Designing a minibinder against a phage tail assembly chaperone

A binder for this site on a Bacillaceae phage tail assembly chaperone has to cover exposed hydrophobic side chains while accommodating the charged ones beside them. Burying nonpolar surface is generally favorable, but burying a charge without a partner is costly.

Target sequence: MQIILKEKNQDGERQEKIYTTGHVSGFYFRKVNEFDETIDYSDIDVEQMDTLVGFVCDVFDNQFDTNQFYDGIPSHEVISSITDVFVYVRTGKTPKELDKEKQEAEEGNETGKQ

Starting 78-residue minibinder: MSEEELKRVLDRVAGKLNPDYRLAFYVLVKMVARRASDIKDFVKRFIEAVEEARPELRYKDFREEAKRRLLEALEEEQ

The two are predicted to dock like this:
């Protein structure tokens, strides 16, 4: 999967930088299940959010750290980026990829059946 | 319905959702609760946010499941 961070260049202007996951270890699958048992998502504080962002960094082999993530990610994408990583680690696909596959299957069924 | 009853309803909804979407669900709950004047207003705003396809909820299956589970849980509390 990919994350796009808007990083400042030498002139102070934002430029998009694309980060791609490599090998996604089975340890990440284990860690997501551990979060399900240990984090109360109904009452998340900043320390727990930093833990989840740290996990995003780990999945991307620490090509960026938490400060680079928070600085470069649009503020409205923080939660969706974490959620996309959860789904990706568990299924090997992002929610967008899963939605696209479901839509293509539905279109194929309508065309090939009935 | 009391705030405590609403918390139980929301926790039941979260328990029935795909675990990967629980963070997004509770973030939406917090965002809607900050604007809501009472519980009826909260439910109305939550459903509107789900239907509006807010960035936190762009996942098609999550949106439909969250709405359905909330309405079911509210009917059970009557």
């Amino acid at each position: 999967m990919q994350i796009i961070l808007k990083e400042k260049n030498q002139d102070g202007e934002r430029q998009e930088k694309i980060y791609t996951t490599g090998h996604v270890s089975g340890f990440y699958f284990r860690k997501v299940n551990e979060f399900d048992e240990t984090i109360d998502y109904s009452d998340i504080d900043v320390e727990q959010m930093d833990t989840l962002v740290g996990f995003v960094c780990d999945v991307f082999d620490n090509q960026f750290d938490t400060n680079q993530f928070y600085d470069g990610i649009p503020s409205h994408e923080v939660i969706s980026s974490i959620t996309d990583v959860f789904v990706y680690v568990r299924t090997g696909k992002t929610p967008k990829e899963l939605d696209k596959e479901k839509q293509e299957a539905e279109e194929g069924n309508e065309t090939g059946k009935q | 319905m009391s705030e405590e009853e609403l918390k139980r309803v929301l926790d039941r909804v979260a328990g029935k959702l795909n675990p990967d979407y629980r963070l997004a669900f509770y973030v939406l709950v917090k965002m809607v609760a900050r604007r809501a004047s009472d519980i009826k207003d909260f439910v109305k705003r939550f459903i509107e946010a789900v239907e509006e396809a807010r960035p936190e909820l762009r996942y098609k299956d999550f949106r439909e499941e969250a709405k359905r589970r909330l309405l079911e849980a509210l009917e059970e509390e009557q």

Binder helix 2 lays D20, Y21, L23, Y26 and V27 across a surface that includes target Y41, I79, I82, F86, V87 and R90. Binder helix 4 meets a more polar region around target D84, D99 and K102. Each trial mutates the parent sequence, meaning the best design so far. Every structure and every gain or loss described here is computed, not measured.

Trial 1 combines L23F and Y26F in helix 2 and is predicted to bind worse. Binder F23 keeps leucine's contacts with target Y41, I79 and I82 and adds I44, M49, L52 and F86, while binder F26 stays against target Y41 and S42. Touching more residues need not mean fitting better.

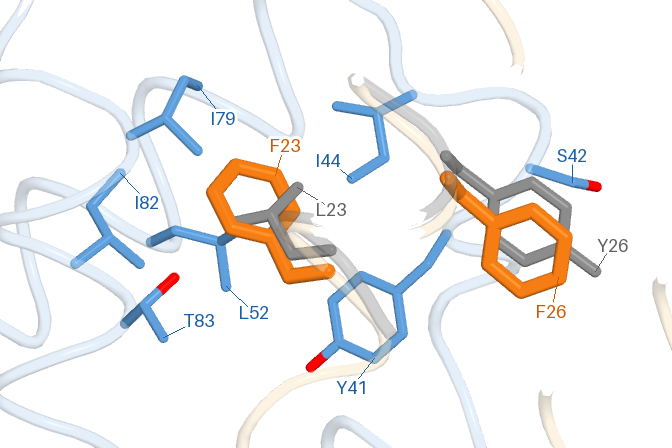
L23F and Y26F near target Y41, S42 and I79, with old side chains gray, new ones orange and target residues blue. Dashes in these pictures mark polar contacts in a single prediction; some don't hold up in repeat predictions, and the text doesn't count them.

Trial 2, L23F alone, is also predicted to bind worse. The ring again reaches target I44, M49 and L52, and binder R22 loses its packing against target Y41. Phenylalanine may be too bulky or rigid here.

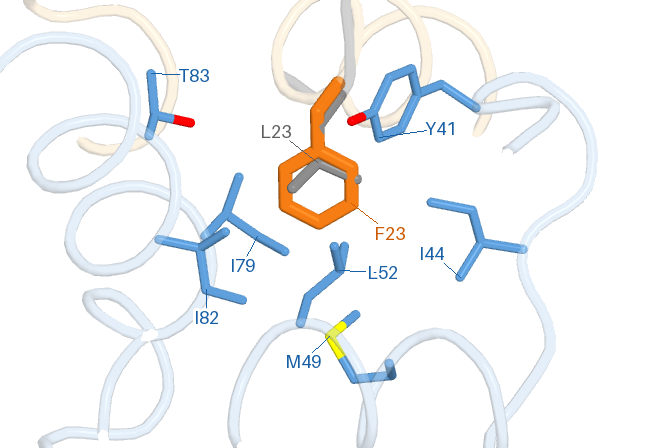
L23F among target Y41, I44, M49, L52, I79 and I82.

Trial 3 makes D20W in helix 2, and the model finds binding far less likely. Aspartate lies against target F86 and V87 and forms a salt bridge with R90. Tryptophan cannot supply that charge, and the variant has no reliable bound structure.

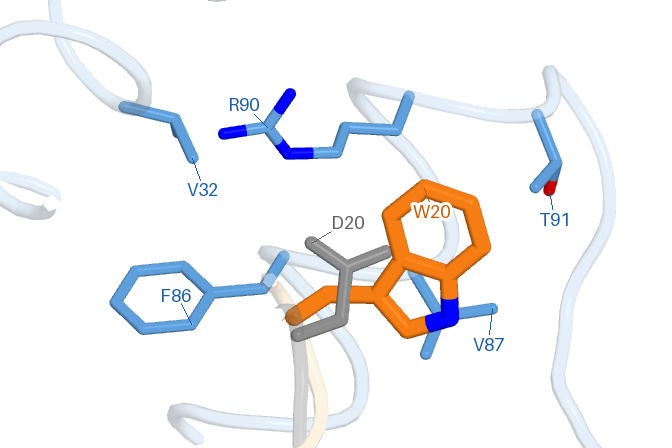
D20W beside target F86, V87 and R90.

Trial 4 pairs L57F with D61E in helix 4 and is predicted to bind better. Neither residue at binder position 57 holds a target contact. Binder D61 pairs with target K102 but sits near the like-charged D99, whereas E61 only grazes D99. Reduced repulsion may help, although the mutations' effects cannot be separated. Both enter the parent sequence.

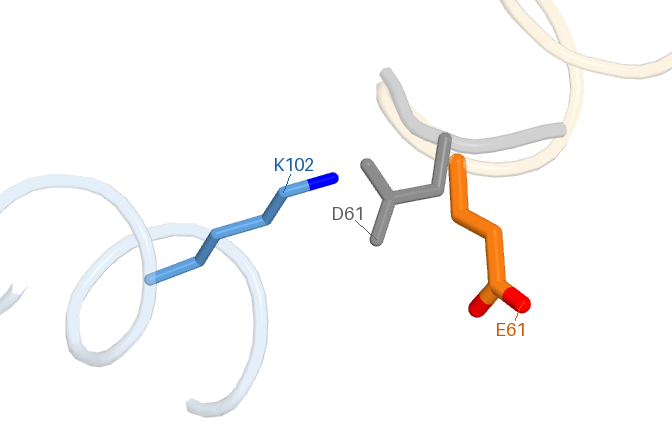
D61E near target K102.

Trial 5, Y21K in helix 2, is predicted to bind far worse. Tyrosine covers target T83 and V87, and with lysine the binder cannot be placed with confidence. A flexible, charged side chain probably suits this uncharged patch poorly.

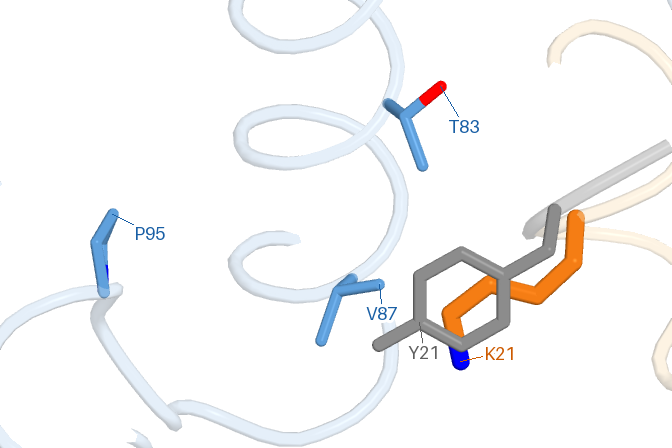
Y21K near target T83, V87 and P95.

Trial 6 makes L23M and is less likely to bind, by the model. Methionine retains leucine's partners and adds target I44, and new polar contacts appear elsewhere. These gains do not explain the result, though immobilizing a more flexible side chain may carry a cost.

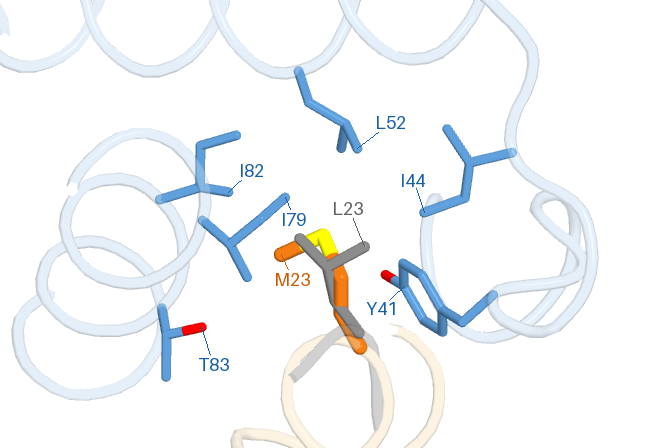
L23M among target Y41, I44, I79 and I82.

Trial 7 joins Y26S and V27F in helix 2 and is predicted to bind far worse. Serine hydrogen bonds to the backbone of target Y41 but gives up S42, while phenylalanine rests on target I79 as valine does. Losing one ring, accommodating the other, or both could be responsible.

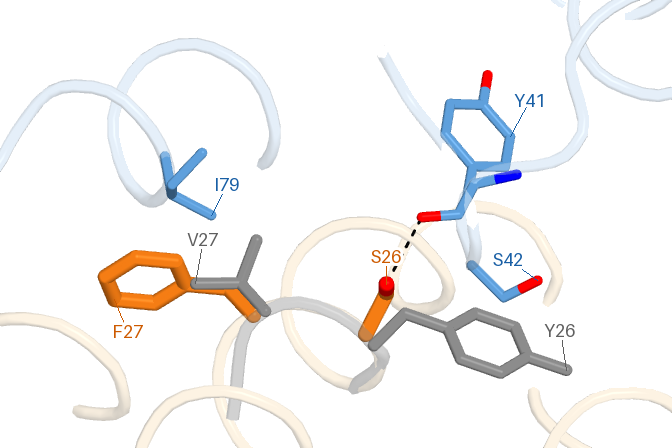
Y26S and V27F beside target Y41, S42 and I79.

Trial 8, D20I, is far less likely to bind in the model, which yields no dependable complex. Isoleucine might seem suited to target F86 and V87, but like tryptophan it removes the salt bridge to R90.

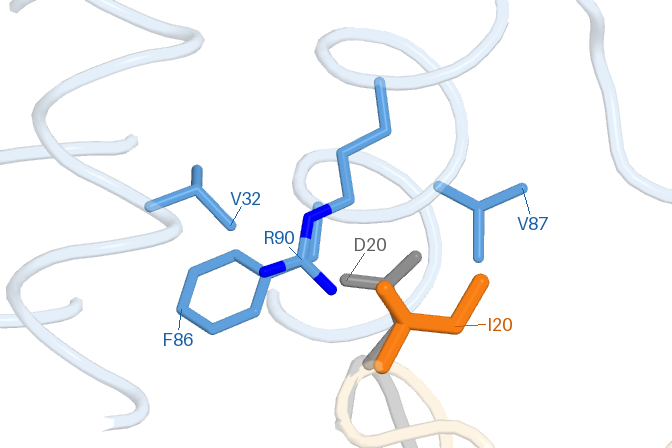
D20I beside target F86, V87 and R90.

Trial 9 combines D20L and Y21L and is predicted to bind far worse. The charge facing target R90 and the ring over T83 and V87 disappear together, leaving the binding arrangement uncertain. Hydrophobicity alone appears not to replace them.

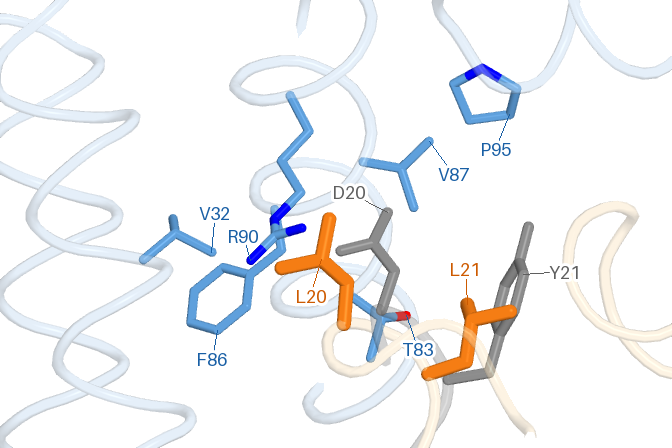
D20L and Y21L near target T83, F86, V87 and R90.

Trial 10 makes R22L and K30T in helix 2, and the model rates binding less likely. Leucine sits more firmly on target Y41 than arginine does, while threonine loses lysine's glancing contact with target S42, D43 and I44. Removing positive charge near an acidic stretch may outweigh the added packing.

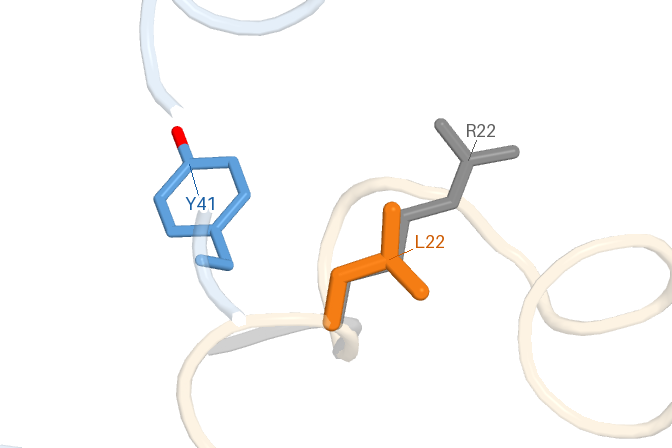
R22L beside target Y41.

Trial 11 pairs M31K in helix 2 with D38S in a loop and is predicted to bind better. Neither position touches the target consistently, before or after. Binder R58 gains a salt bridge to target D84, but that also appears in poorer variants, so the contacts leave the improvement unexplained. Both mutations join the parent sequence.

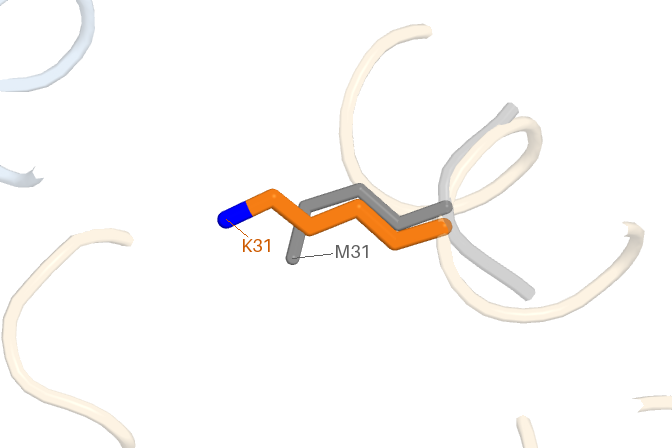
M31K, with no target residue close enough to draw.

Trial 12 repeats L23F on this new parent sequence and is again predicted to bind worse. The ring extends beyond leucine's contacts to target I44, M49, L52 and F86. The same result in a different background suggests a local preference for leucine's shape.

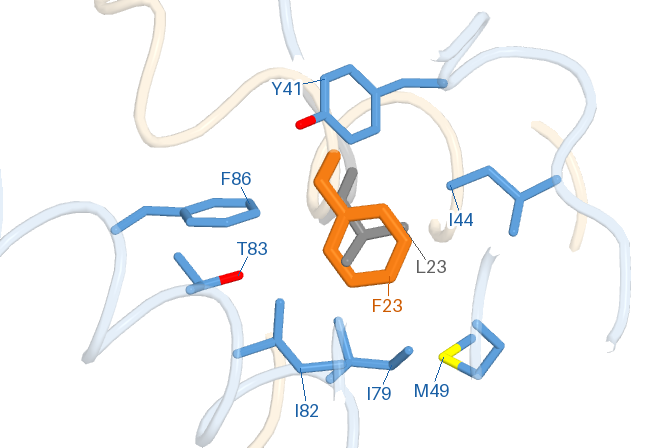
L23F among target Y41, I44, M49, I79, I82 and F86.

Trial 13, L23I with Y26E, is predicted to bind far worse, and no trustworthy complex emerges. Isoleucine moves the branch point of the side chain facing target I79 and I82, and glutamate replaces the ring on target Y41 and S42 with a charge. Either could disrupt the fit.

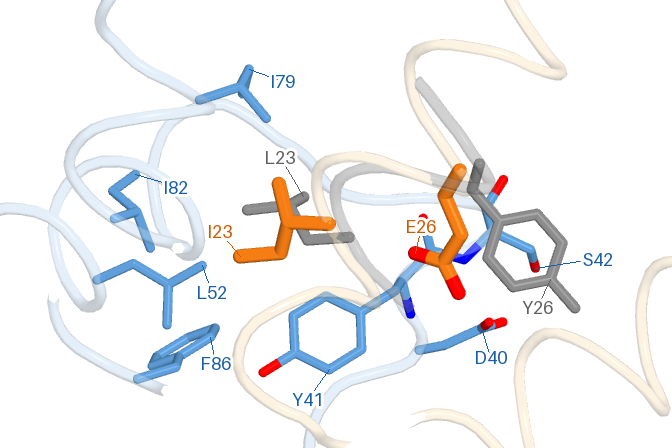
L23I and Y26E laid onto the parent's pose, near target D40, Y41, S42 and I79.

Trial 14 makes the loop mutation E56Q and is less likely to bind, by the model. Both side chains only brush target H76 and S80, so the contacts offer no explanation.

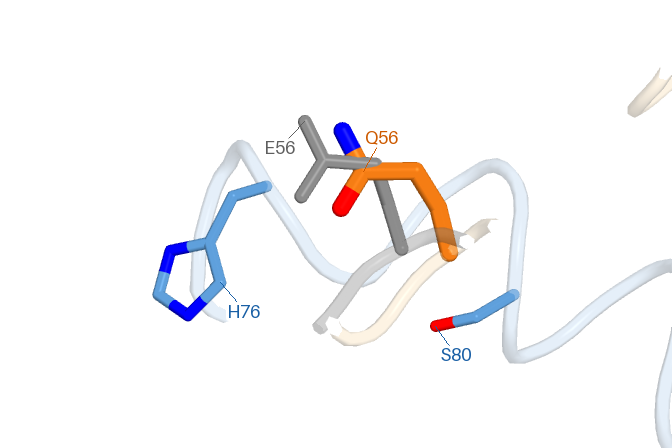
E56Q near target H76 and S80.

Trial 15 returns to L23F with Y26F and is predicted to bind far worse. The rings make the same contacts as in trial 1, and binder K60 loses its backbone hydrogen bond to target D99. The drop exceeds that of L23F alone in trial 12, suggesting that the hydroxyl of binder Y26 helps in this background.

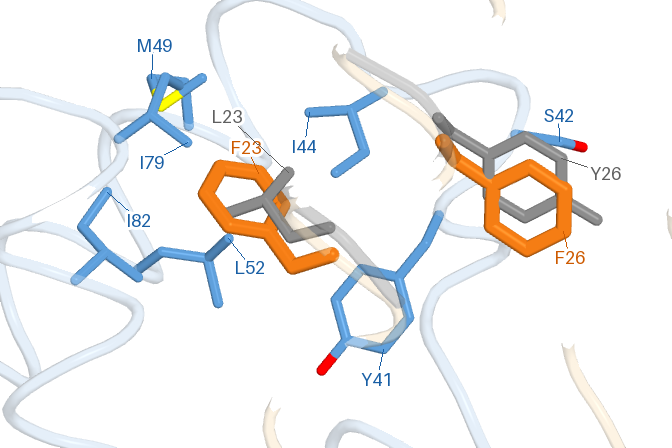
L23F and Y26F near target Y41, S42, I44, M49 and L52.

Trial 16 combines V27F with R58M in helix 4 and is predicted to bind worse. Phenylalanine finds no partner beyond target I79, and methionine forfeits the salt bridge to target D84, a plausible source of the loss.

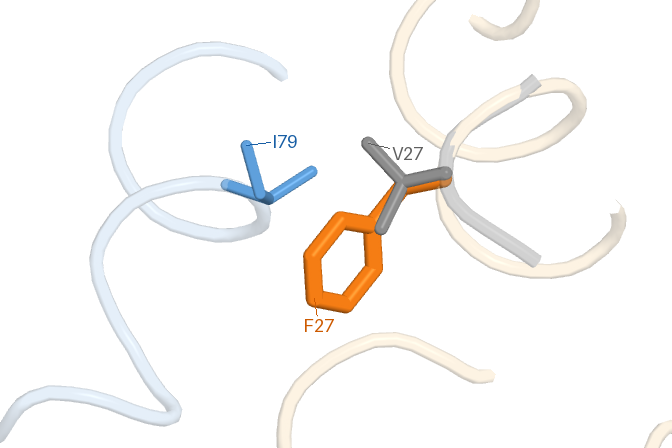
V27F beside target I79.

Trial 17 makes R58Y and E64D in helix 4, and the model finds binding less likely. The salt bridges from binder R58 to target D84 and from binder E64 to target K102 vanish without lasting replacements. Both charge and reach probably matter, since aspartate keeps glutamate's charge but is shorter.

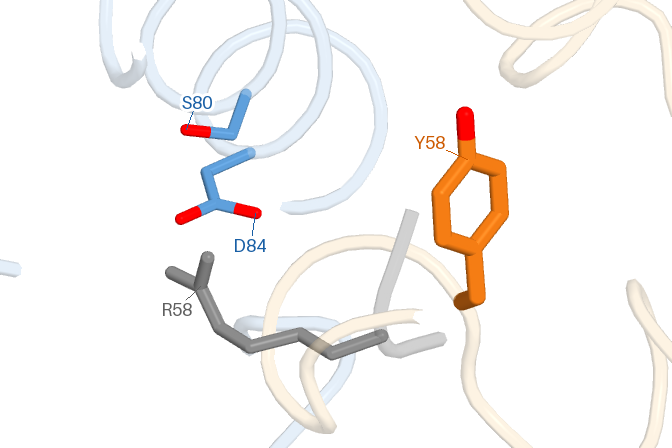
R58Y near target S80 and D84.

Trial 18 makes the loop mutation R54F and is predicted to bind far better. Arginine has no stable target contact, whereas phenylalanine settles against target S80. Binder F57 now meets target D99, K102 and Q103, while binder Y59 leaves target T83 and P95 and binder K60 loses its backbone hydrogen bond to target D99. The benefit may come as much from reseating helix 4 as from the ring's own contact. R54F enters the parent sequence.

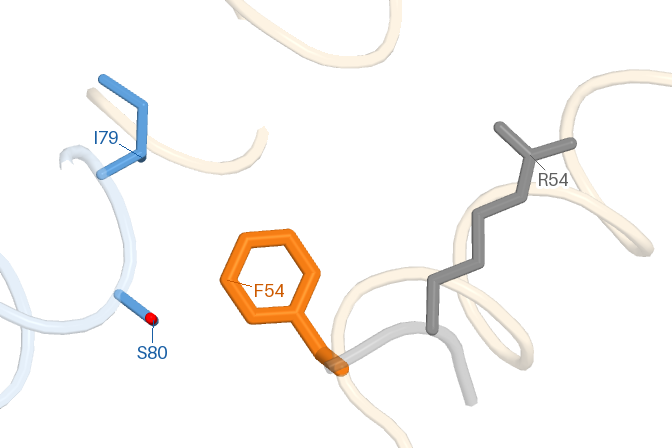
R54F near target I79 and S80, with the old binder laid onto the new pose.

Trial 19 pairs R22V with the reversal F54R and is predicted to bind far worse. Valine lies closer against target Y41, but position 54 releases target S80, and binder F57 leaves target D99, K102 and Q103. This mirrors trial 18 and points to the reversal, though R22V may contribute.

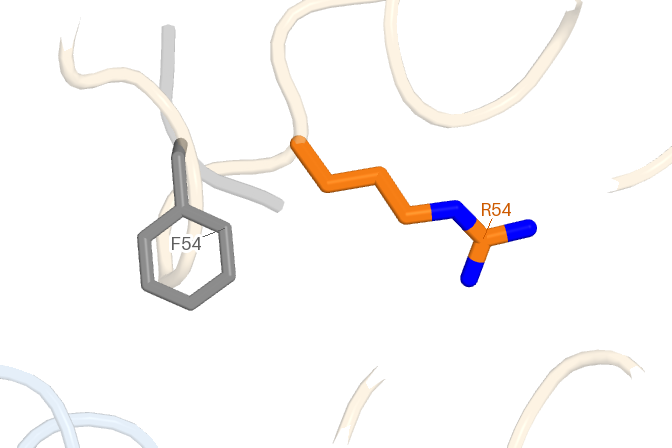
F54R, with the old binder laid onto the new pose and no target residue close enough to draw.

The best design is that of trial 18, which carries M31K, D38S, R54F, L57F and D61E. It is predicted to bind far better than the start, with a confidently modelled interface.

Final sequence: MSEEELKRVLDRVAGKLNPDYRLAFYVLVKKVARRASSIKDFVKRFIEAVEEAFPEFRYKEFREEAKRRLLEALEEEQ

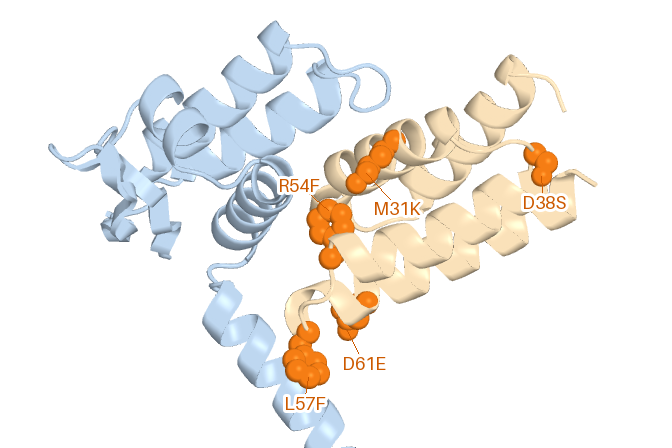
The final complex, with the target pale blue, the binder pale orange and side chains that differ from the start as orange spheres.

The predictions favor keeping the original binding face of helix 2: an aspartate at position 20 for target R90, a tyrosine at 21 over target T83 and V87, and a leucine at 23 among target Y41, L52, I79 and I82. Binder Y26 on target Y41 and S42 and the compact binder V27 on target I79 also appear worth keeping, although neither is mutated alone.

Beyond helix 2, they favor a phenylalanine at binder position 54 against target S80, accompanied by binder F57 along target D99, K102, Q103 and E106. Complementary polar groups surround these rings in the final model. Binder R58 pairs with target D84 and D99, binder Y59 hydrogen bonds to target D84, and binder K60 and E61 pair with target E106 and K102, respectively.

The predictions argue against hydrophobic residues at binder position 20, lysine at 21, phenylalanine or methionine at 23, glutamine at 56, and combinations that remove R58. At the hydrophobic patch, they favor a side chain of suitable shape over one that simply reaches more of the target.